Binder variants against a MarR family regulator from Mobiluncus

The target is a MarR family winged helix-turn-helix transcriptional regulator from Mobiluncus, or possibly one domain of it.

Target sequence: MVRTDSPDTPDATPEEIWEDFFKFSQMLNLEIDYALKEQCGFDLPQYSILTALANAPEKKLQLGELARQTVFSPSRLNYRLGEMEKKGWLNRLCQGADKRTRNACLSTKGLNAYEAAAQVQMKVVRELFAGRVSQSDLNAMRRVLSSMRTHLEKPEP

Starting binder, 87 residues: SKEEEKIEKAVEKWLKKALKKLEKKLKKAGKKGATFLEFKQVFADFFFKEYLKLTAKGFSIPDINYIKIVLQDFFYELVPKLLKKQQ

Predicted complex (target, then binder):
């Protein structure tokens, strides 16, 4: 690689950008999780379970699918669901579900909790971008992310 | 199963060591008067290094995310106490 002699800015490397993005995403997760704990009484992992159920057909999912969408192992998911069922946000015995399978379904209380949390998260995200990220930057980010996503979606030969 | 128990033991062993290391780093930052933002930076730097080691050792994504969740819960138990102590 030929080094640039530009006096204006040093070139960023892909490794530097990846590390910065990774660390930033952790800091953002901490910010959102704090806001959810303070304003909604739950954390980001609980919110991800609520989100998966809220977006599911009939607001229910088999536990295997829920584990896949939330990145919990089945055993850790089962423990977390017990906690959330005690809070009335979801049920593990769902009307209309196949009794031979393990399911989780969102309650009305859980849907209300999800909707409140979504507003809190969106406020955090919007405030992060406000005054920092121009429309030109957003368009560039979308373009770059789309290009890289397309590469990851290509089947191997 | 026996394989699942072996993996869970490896995860818990790693987590025990990681919690002690994180506690040290957060307490050190607290003694230097770290702000809440600076505590988050300490966590992000710490977890980045843990992530690289965990992936290199072949831990699954769900197990790595479980470790992250426990470390985050620990962060929220400890950091508010450290901030209060600075007052």
């Amino acid at each position: 690689m030929v080094r640039t002699d530009s006096p204006d800015t040093p070139d960023a490397t892909p490794e530097e950008i990846w590390e910065d993005f990774f660390k930033f995403s952790q800091m953002l997760n901490l910010e959102i999780d704090y806001a959810l704990k303070e304003q909604c009484g739950f954390d980001l992992p609980q919110y991800s379970i609520l989100t998966a159920l809220a977006n599911a057909p009939e607001k229910k999912l088999q536990l295997g699918e829920l584990a896949r969408q939330t990145v919990f192992s089945p055993s850790r998911l089962n423990y977390r669901l017990g906690e959330m069922e005690k809070k009335g946000w979801l049920n593990r015995l769902c009307q209309g579900a196949d009794k031979r399978t393990r399911n989780a379904c969102l309650s009305t209380k859980g849907l209300n909790a999800y909707e409140a949390a979504a507003q809190v998260q969106m406020k955090v995200v919007r405030e992060l971008f406000a005054g920092r990220v121009s429309q030109s930057d957003l368009n560039a980010m979308r373009r770059v992310l789309s290009s890289m996503r397309t590469h990851l979606e290509k089947p191997e030969p | 199963s026996k394989e699942e128990e072996k993996i869970e033991k490896a995860v818990e062993k790693w987590l025990k060591k990681a919690l002690k290391k994180l506690e040290k780093k957060l307490k050190k930052a607290g003694k230097k008067g770290a702000t809440f933002l600076e505590f988050k930076q300490v966590f992000a730097d710490f977890f980045f290094k843990e992530y690289l080691k965990l992936t290199a050792k072949g831990f699954s994504i769900p197990d790595i995310n479980y470790i992250k969740i426990v470390l985050q819960d620990f962060f929220y138990e400890l950091v508010p106490k450290l901030l209060k102590k600075q007052q």

The site is mostly helical. It runs from target W18 to E38, mixing hydrophobic side chains with polar and charged ones, and takes in D43 to P45 and the region around V71 and R76. The binder faces it with its second and third helices. All structures and binding changes here are computed predictions, not laboratory measurements.

1. Is the A44F variant predicted to hold the target more tightly? Seemingly not; its grip loosens greatly, and the starting design remains the running best. Binder A44, in helix 2, nestles against target K23 and M27. With phenylalanine there, the complex cannot be modelled with confidence, which suggests there is too little room for a ring.

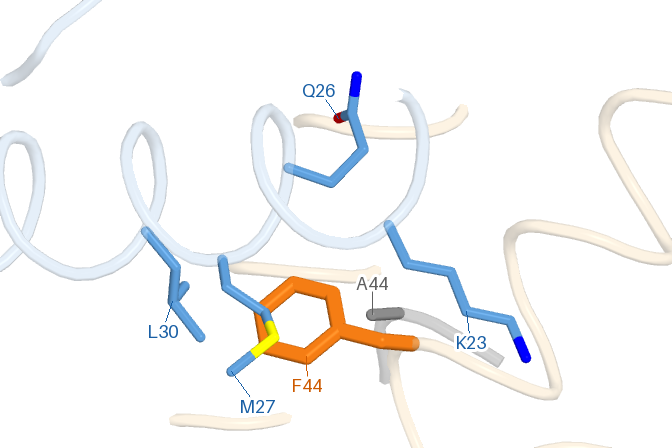
A44F beside target K23, Q26, M27 and L30, with the old side chain gray, the new one orange and target residues blue. Only one of the repeated predictions is pictured each time, with dashes for its possible hydrogen bonds; the description keeps to bonds found in a majority of the models.

2. Would D63W impair predicted recognition of the target? No, recognition stays about steady, and the mutation is not kept. Binder D63, in helix 3, only grazes target R76, and tryptophan finds no lasting partner. A large side chain apparently adds little at this edge of the interface.

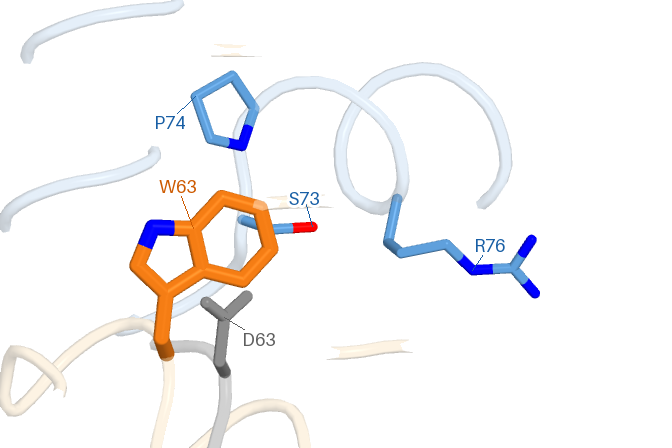
D63W with target S73, P74 and R76.

3. True or false: with K68N, the binder is expected to bind less well than the running best? False; predicted binding improves, and this variant becomes the running best. Binder K68, in helix 3, makes only glancing contact with target Q26 and N29, whereas asparagine forms a hydrogen bond to Q26. A short, neutral amide probably suits this polar patch better than a long, charged lysine.

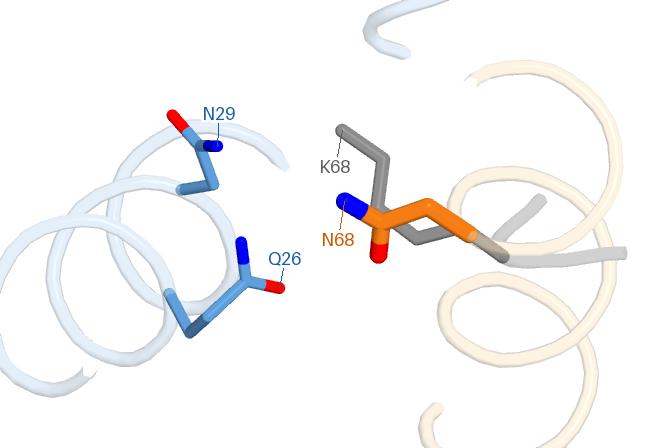
K68N with target Q26 and N29.

4. Is predicted binding up, down or flat after L37Y? Flat, so leucine stays. Binder L37, in helix 2, just brushes target M27, and tyrosine rests against it more fully. Elsewhere, binder D73 loses a salt bridge to target R80, so the two changes may cancel.

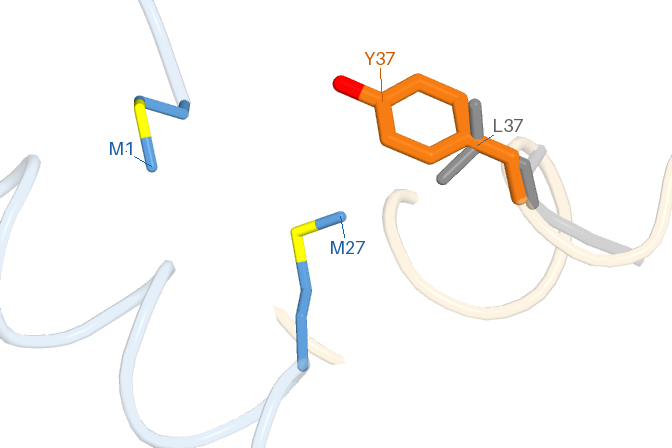
L37Y with target M1 and M27.

5. Does the F48D variant grip the target more firmly? Seemingly not; its predicted grip is far weaker, and it is set aside. Binder F48, in helix 2, lies against target W18, E19, F22 and K23. Aspartate leaves no reliable model of the complex, plausibly because a small acid cannot replace the ring's hydrophobic packing and would sit near the target's acidic E19.

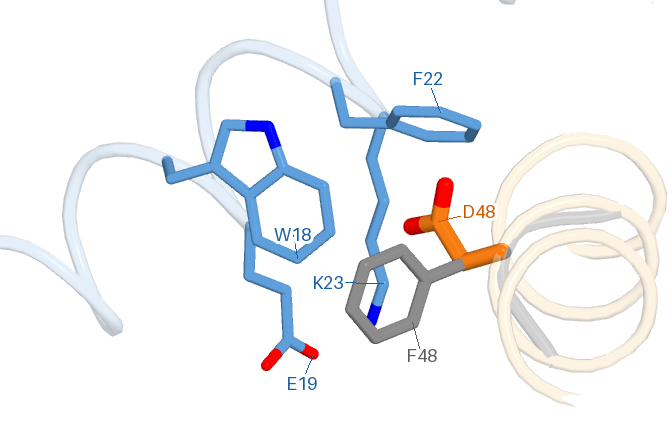
F48D laid onto the earlier design's pose, with target W18, E19, F22 and K23.

6. Is it true that L52I would impair recognition? No, modelled recognition holds steady, and the running best is unchanged. Leucine and isoleucine at this helix 2 position both lean on target W18, so either hydrophobic shape seems adequate.

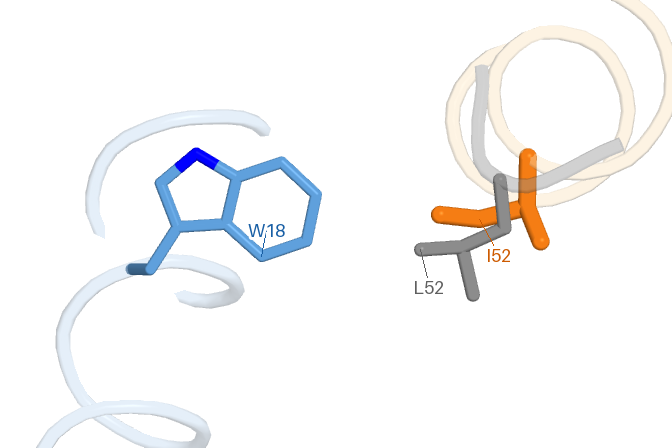
L52I with target W18.

7. With Q72R, the binder no longer matches the running best: true or false? False; it is predicted to bind far better, and Q72R is carried forward with K68N. Binder Q72, in helix 3, touches target L30. Arginine keeps that contact, reaches target N29 and forms a salt bridge with target D33. This wider engagement likely outweighs the loss of the bridge between binder D73 and target R80.

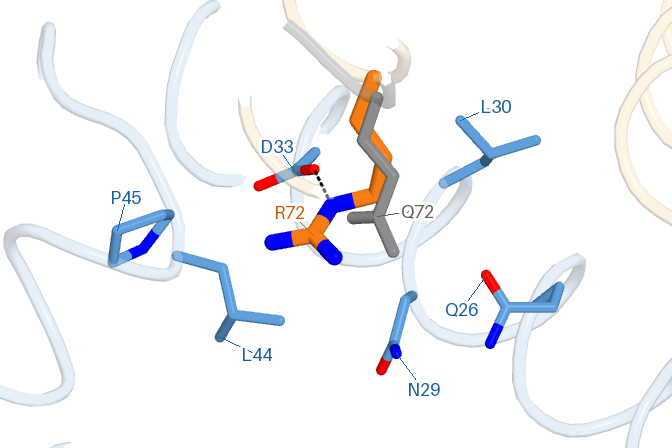
Q72R with target Q26, N29, L30, D33, L44 and P45.

8. Does binding go up, go down or stay flat when F48D is made with R72 present? Down, in the prediction, so phenylalanine stays. Aspartate still touches target F22 and K23 but brings its negative charge close to target E19. Target W18 loses its contacts with binder positions 48, 51 and 52. The drop is milder than before, perhaps because binder R72 helps hold the complex in place.

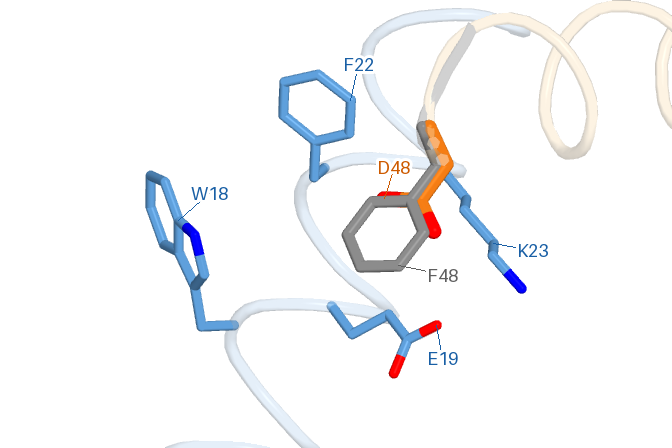
F48D with target W18, E19, F22 and K23.

9. Does the Y66F variant hold on more tightly? Seemingly not; its computed grip is similar, and it is not kept. Either ring at this helix 3 position lies against target R76, suggesting that the hydroxyl is dispensable. Binder P62 loses its contact with target V71 at no evident cost.

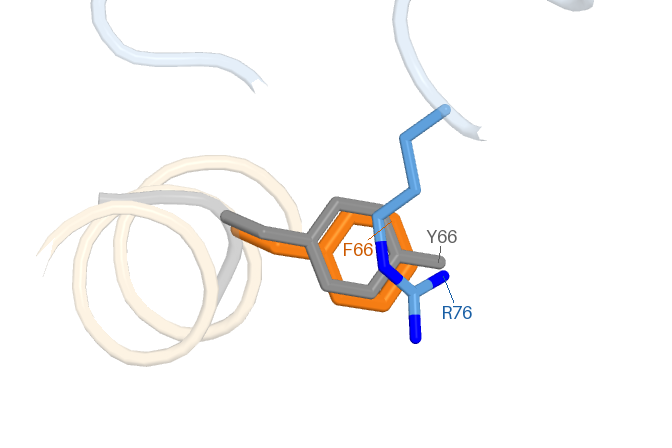
Y66F with target R76.

10. Would I61P harm recognition of the target? No, predicted recognition improves, and I61P joins K68N+Q72R in the running best. Both residues at this helix 3 position merely skim target V71, so direct contact does not explain the gain. Elsewhere, binder R72 settles against target D33 and binder Y76 against target E38, while binder P62 leaves target V71. Proline restricts the backbone and may subtly reposition the helix.

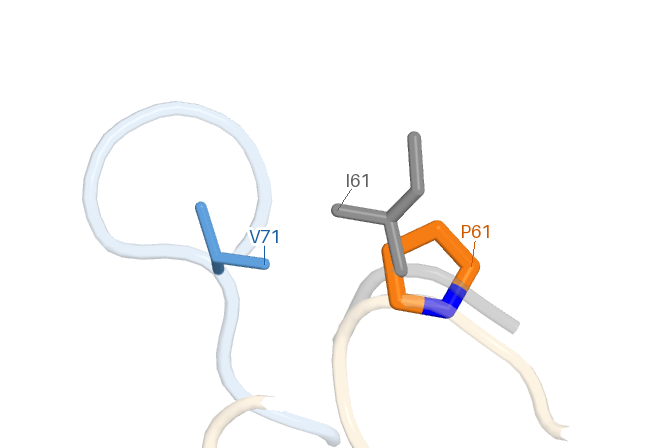
I61P with target V71.

11. True or false: the F48G variant binds less well than the running best? True, predicted binding falls sharply, and the mutation is dropped. Of the ring's contacts with target W18, E19, F22 and K23, only a faint touch on F22 survives. Binder Y76 and P80 also lose target E38 and Y34, respectively, though binder P62 regains target V71. Since neutral glycine suffers as well as aspartate, the missing ring is the likely common cause.

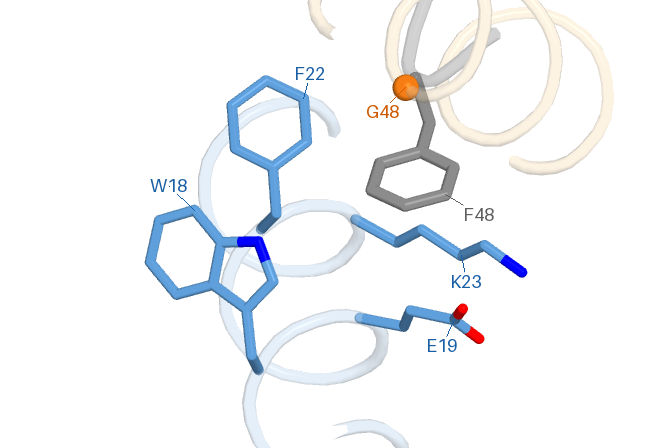
F48G with target W18, E19, F22 and K23.

12. Up, down or flat: where does predicted binding go after Y76W? Flat, so tyrosine stays. Binder Y76, in helix 3, contacts target Y34, K37 and E38 and hydrogen bonds to E38. Tryptophan instead rests on target L30 and Y34 and hydrogen bonds to the L30 backbone. Binder F36 and P80 lose target Y34, while binder P62 gains target V71, in what looks like an even trade overall.

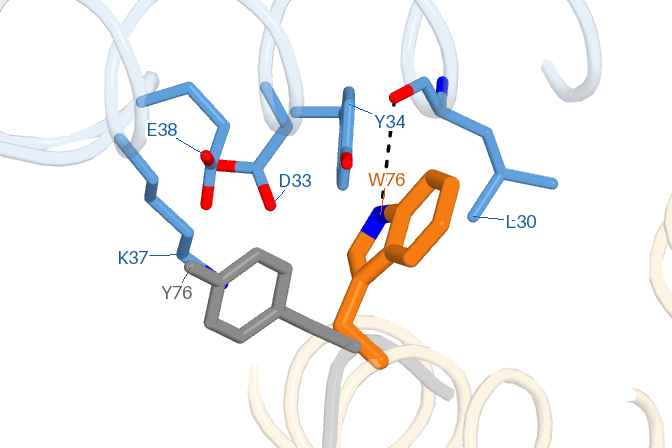
Y76W with target L30, D33, Y34, K37 and E38.

13. Does the E8M variant cling more tightly to the target? Seemingly not; its modelled grip loosens, and it is set aside. Binder position 8, in helix 1, scarcely reaches target R76 with either side chain. Packing is lost between binder N65 and target V71, and between binder R72 and target D33. Glutamate may offer a longer-range attraction to target R76 that neutral methionine cannot.

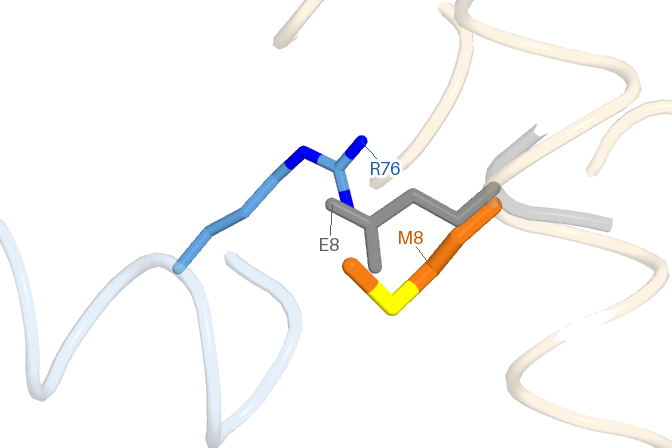
E8M with target R76.

14. Is it true that R72Y would weaken recognition? No, predicted recognition stays level, and arginine is retained. Tyrosine gives up the salt bridge to target D33, but lies against target Q26, N29 and L30 and hydrogen bonds to the first two. A positive charge therefore seems optional here, provided a large side chain covers target L30 and finds polar partners.

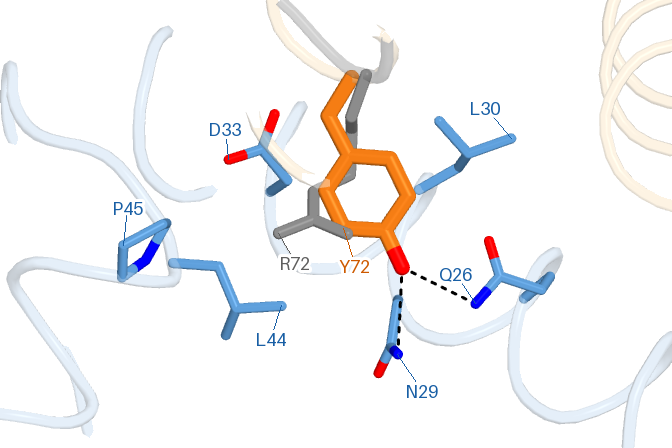
R72Y with target Q26, N29, L30, D33, L44 and P45.

15. With E8R, binding falls short of the running best: true or false? True, it is predicted to bind less well, so glutamate stays. Arginine loses the slight contact with target R76, and binder R72, Y76 and P80 lose packing against target D33, E38 and Y34, respectively. Both replacements at position 8 remove a negative charge near a target arginine, which fits an electrostatic role, though the direct contact is too slight to settle it.

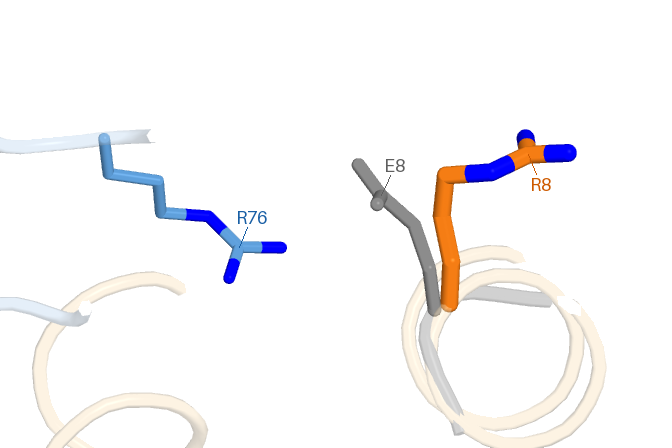
E8R with target R76.

16. Is computed binding up, down or flat with F47W? Down, and the mutation is not kept. Both rings at this helix 2 position contact target F22 and Q26. Farther away, binder F36 and P80 lose target Y34, and binder Y76 no longer packs against target E38. The bulkier ring may shift how the binder sits.

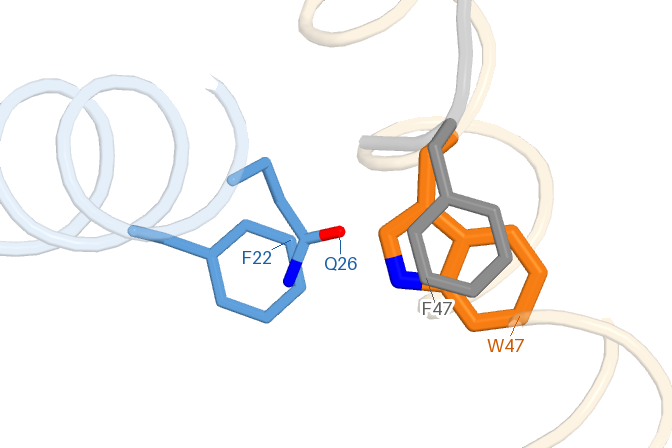
F47W with target F22 and Q26.

17. Does the D73A variant hold the target more securely? Seemingly not; its predicted grip loosens greatly, so aspartate stays. Binder D73, in helix 3, forms a salt bridge with target K37 despite lying near the target's acidic D33 and D43. Alanine makes no stable contact. Binder F36 and P62 also lose target Y34 and S73, and binder N65 loses its hydrogen bond to the target V71 backbone. New contacts from binder F43 to target Q26 and binder R72 to target N29 do not compensate. The bridge appears to be worth more than the nearby repulsion costs.

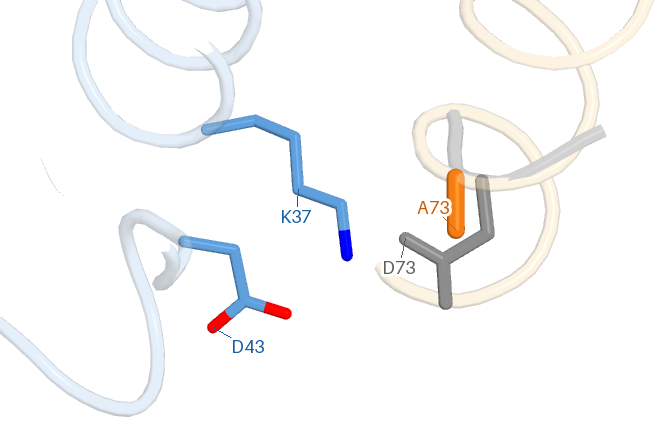
D73A with target K37 and D43.

The best design overall carries I61P+K68N+Q72R. It is predicted to bind far better than the starting design, and its interface is modelled with confidence.

Final binder sequence: SKEEEKIEKAVEKWLKKALKKLEKKLKKAGKKGATFLEFKQVFADFFFKEYLKLTAKGFSPPDINYINIVLRDFFYELVPKLLKKQQ

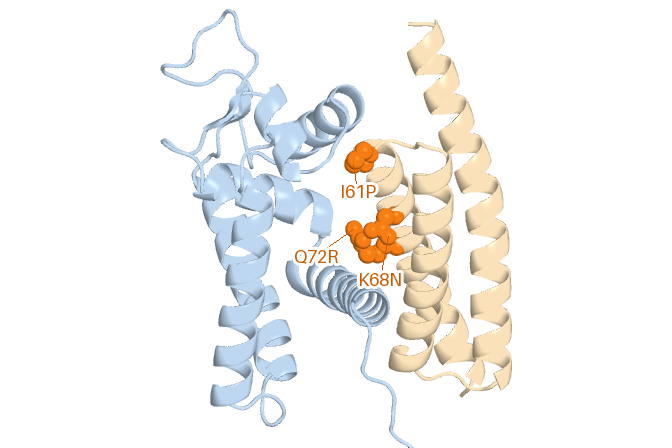
The whole final complex, with the target pale blue, the binder pale orange and the side chains that differ from the start as orange spheres.

What does this target want from a binder? On helix 2, the predictions favor a closely fitted hydrophobic face along the target's W18 to L30 stretch: phenylalanine at binder positions 47 and 48, a small alanine at 44, and leucine or isoleucine at 52. Salt bridges from binder K40 and D45 to target E31 and K23 flank this face, though no variant tests them.

On helix 3, they favor matched polar partners: asparagine at binder position 68 for target Q26, arginine or tyrosine at 72 to cover target L30 and reach its polar neighbors, and aspartate at 73 for target K37. Tyrosine or tryptophan serves at binder position 76, and tyrosine or phenylalanine at 66. Proline at 61 and glutamate at 8, in helix 1, are also preferred despite little direct contact.

The predictions argue against adding bulk at binder positions 44 or 47, removing the ring at 48, or giving up the acids at 8 and 73. Larger aromatic side chains at the peripheral positions 37 and 63 bring no expected gain.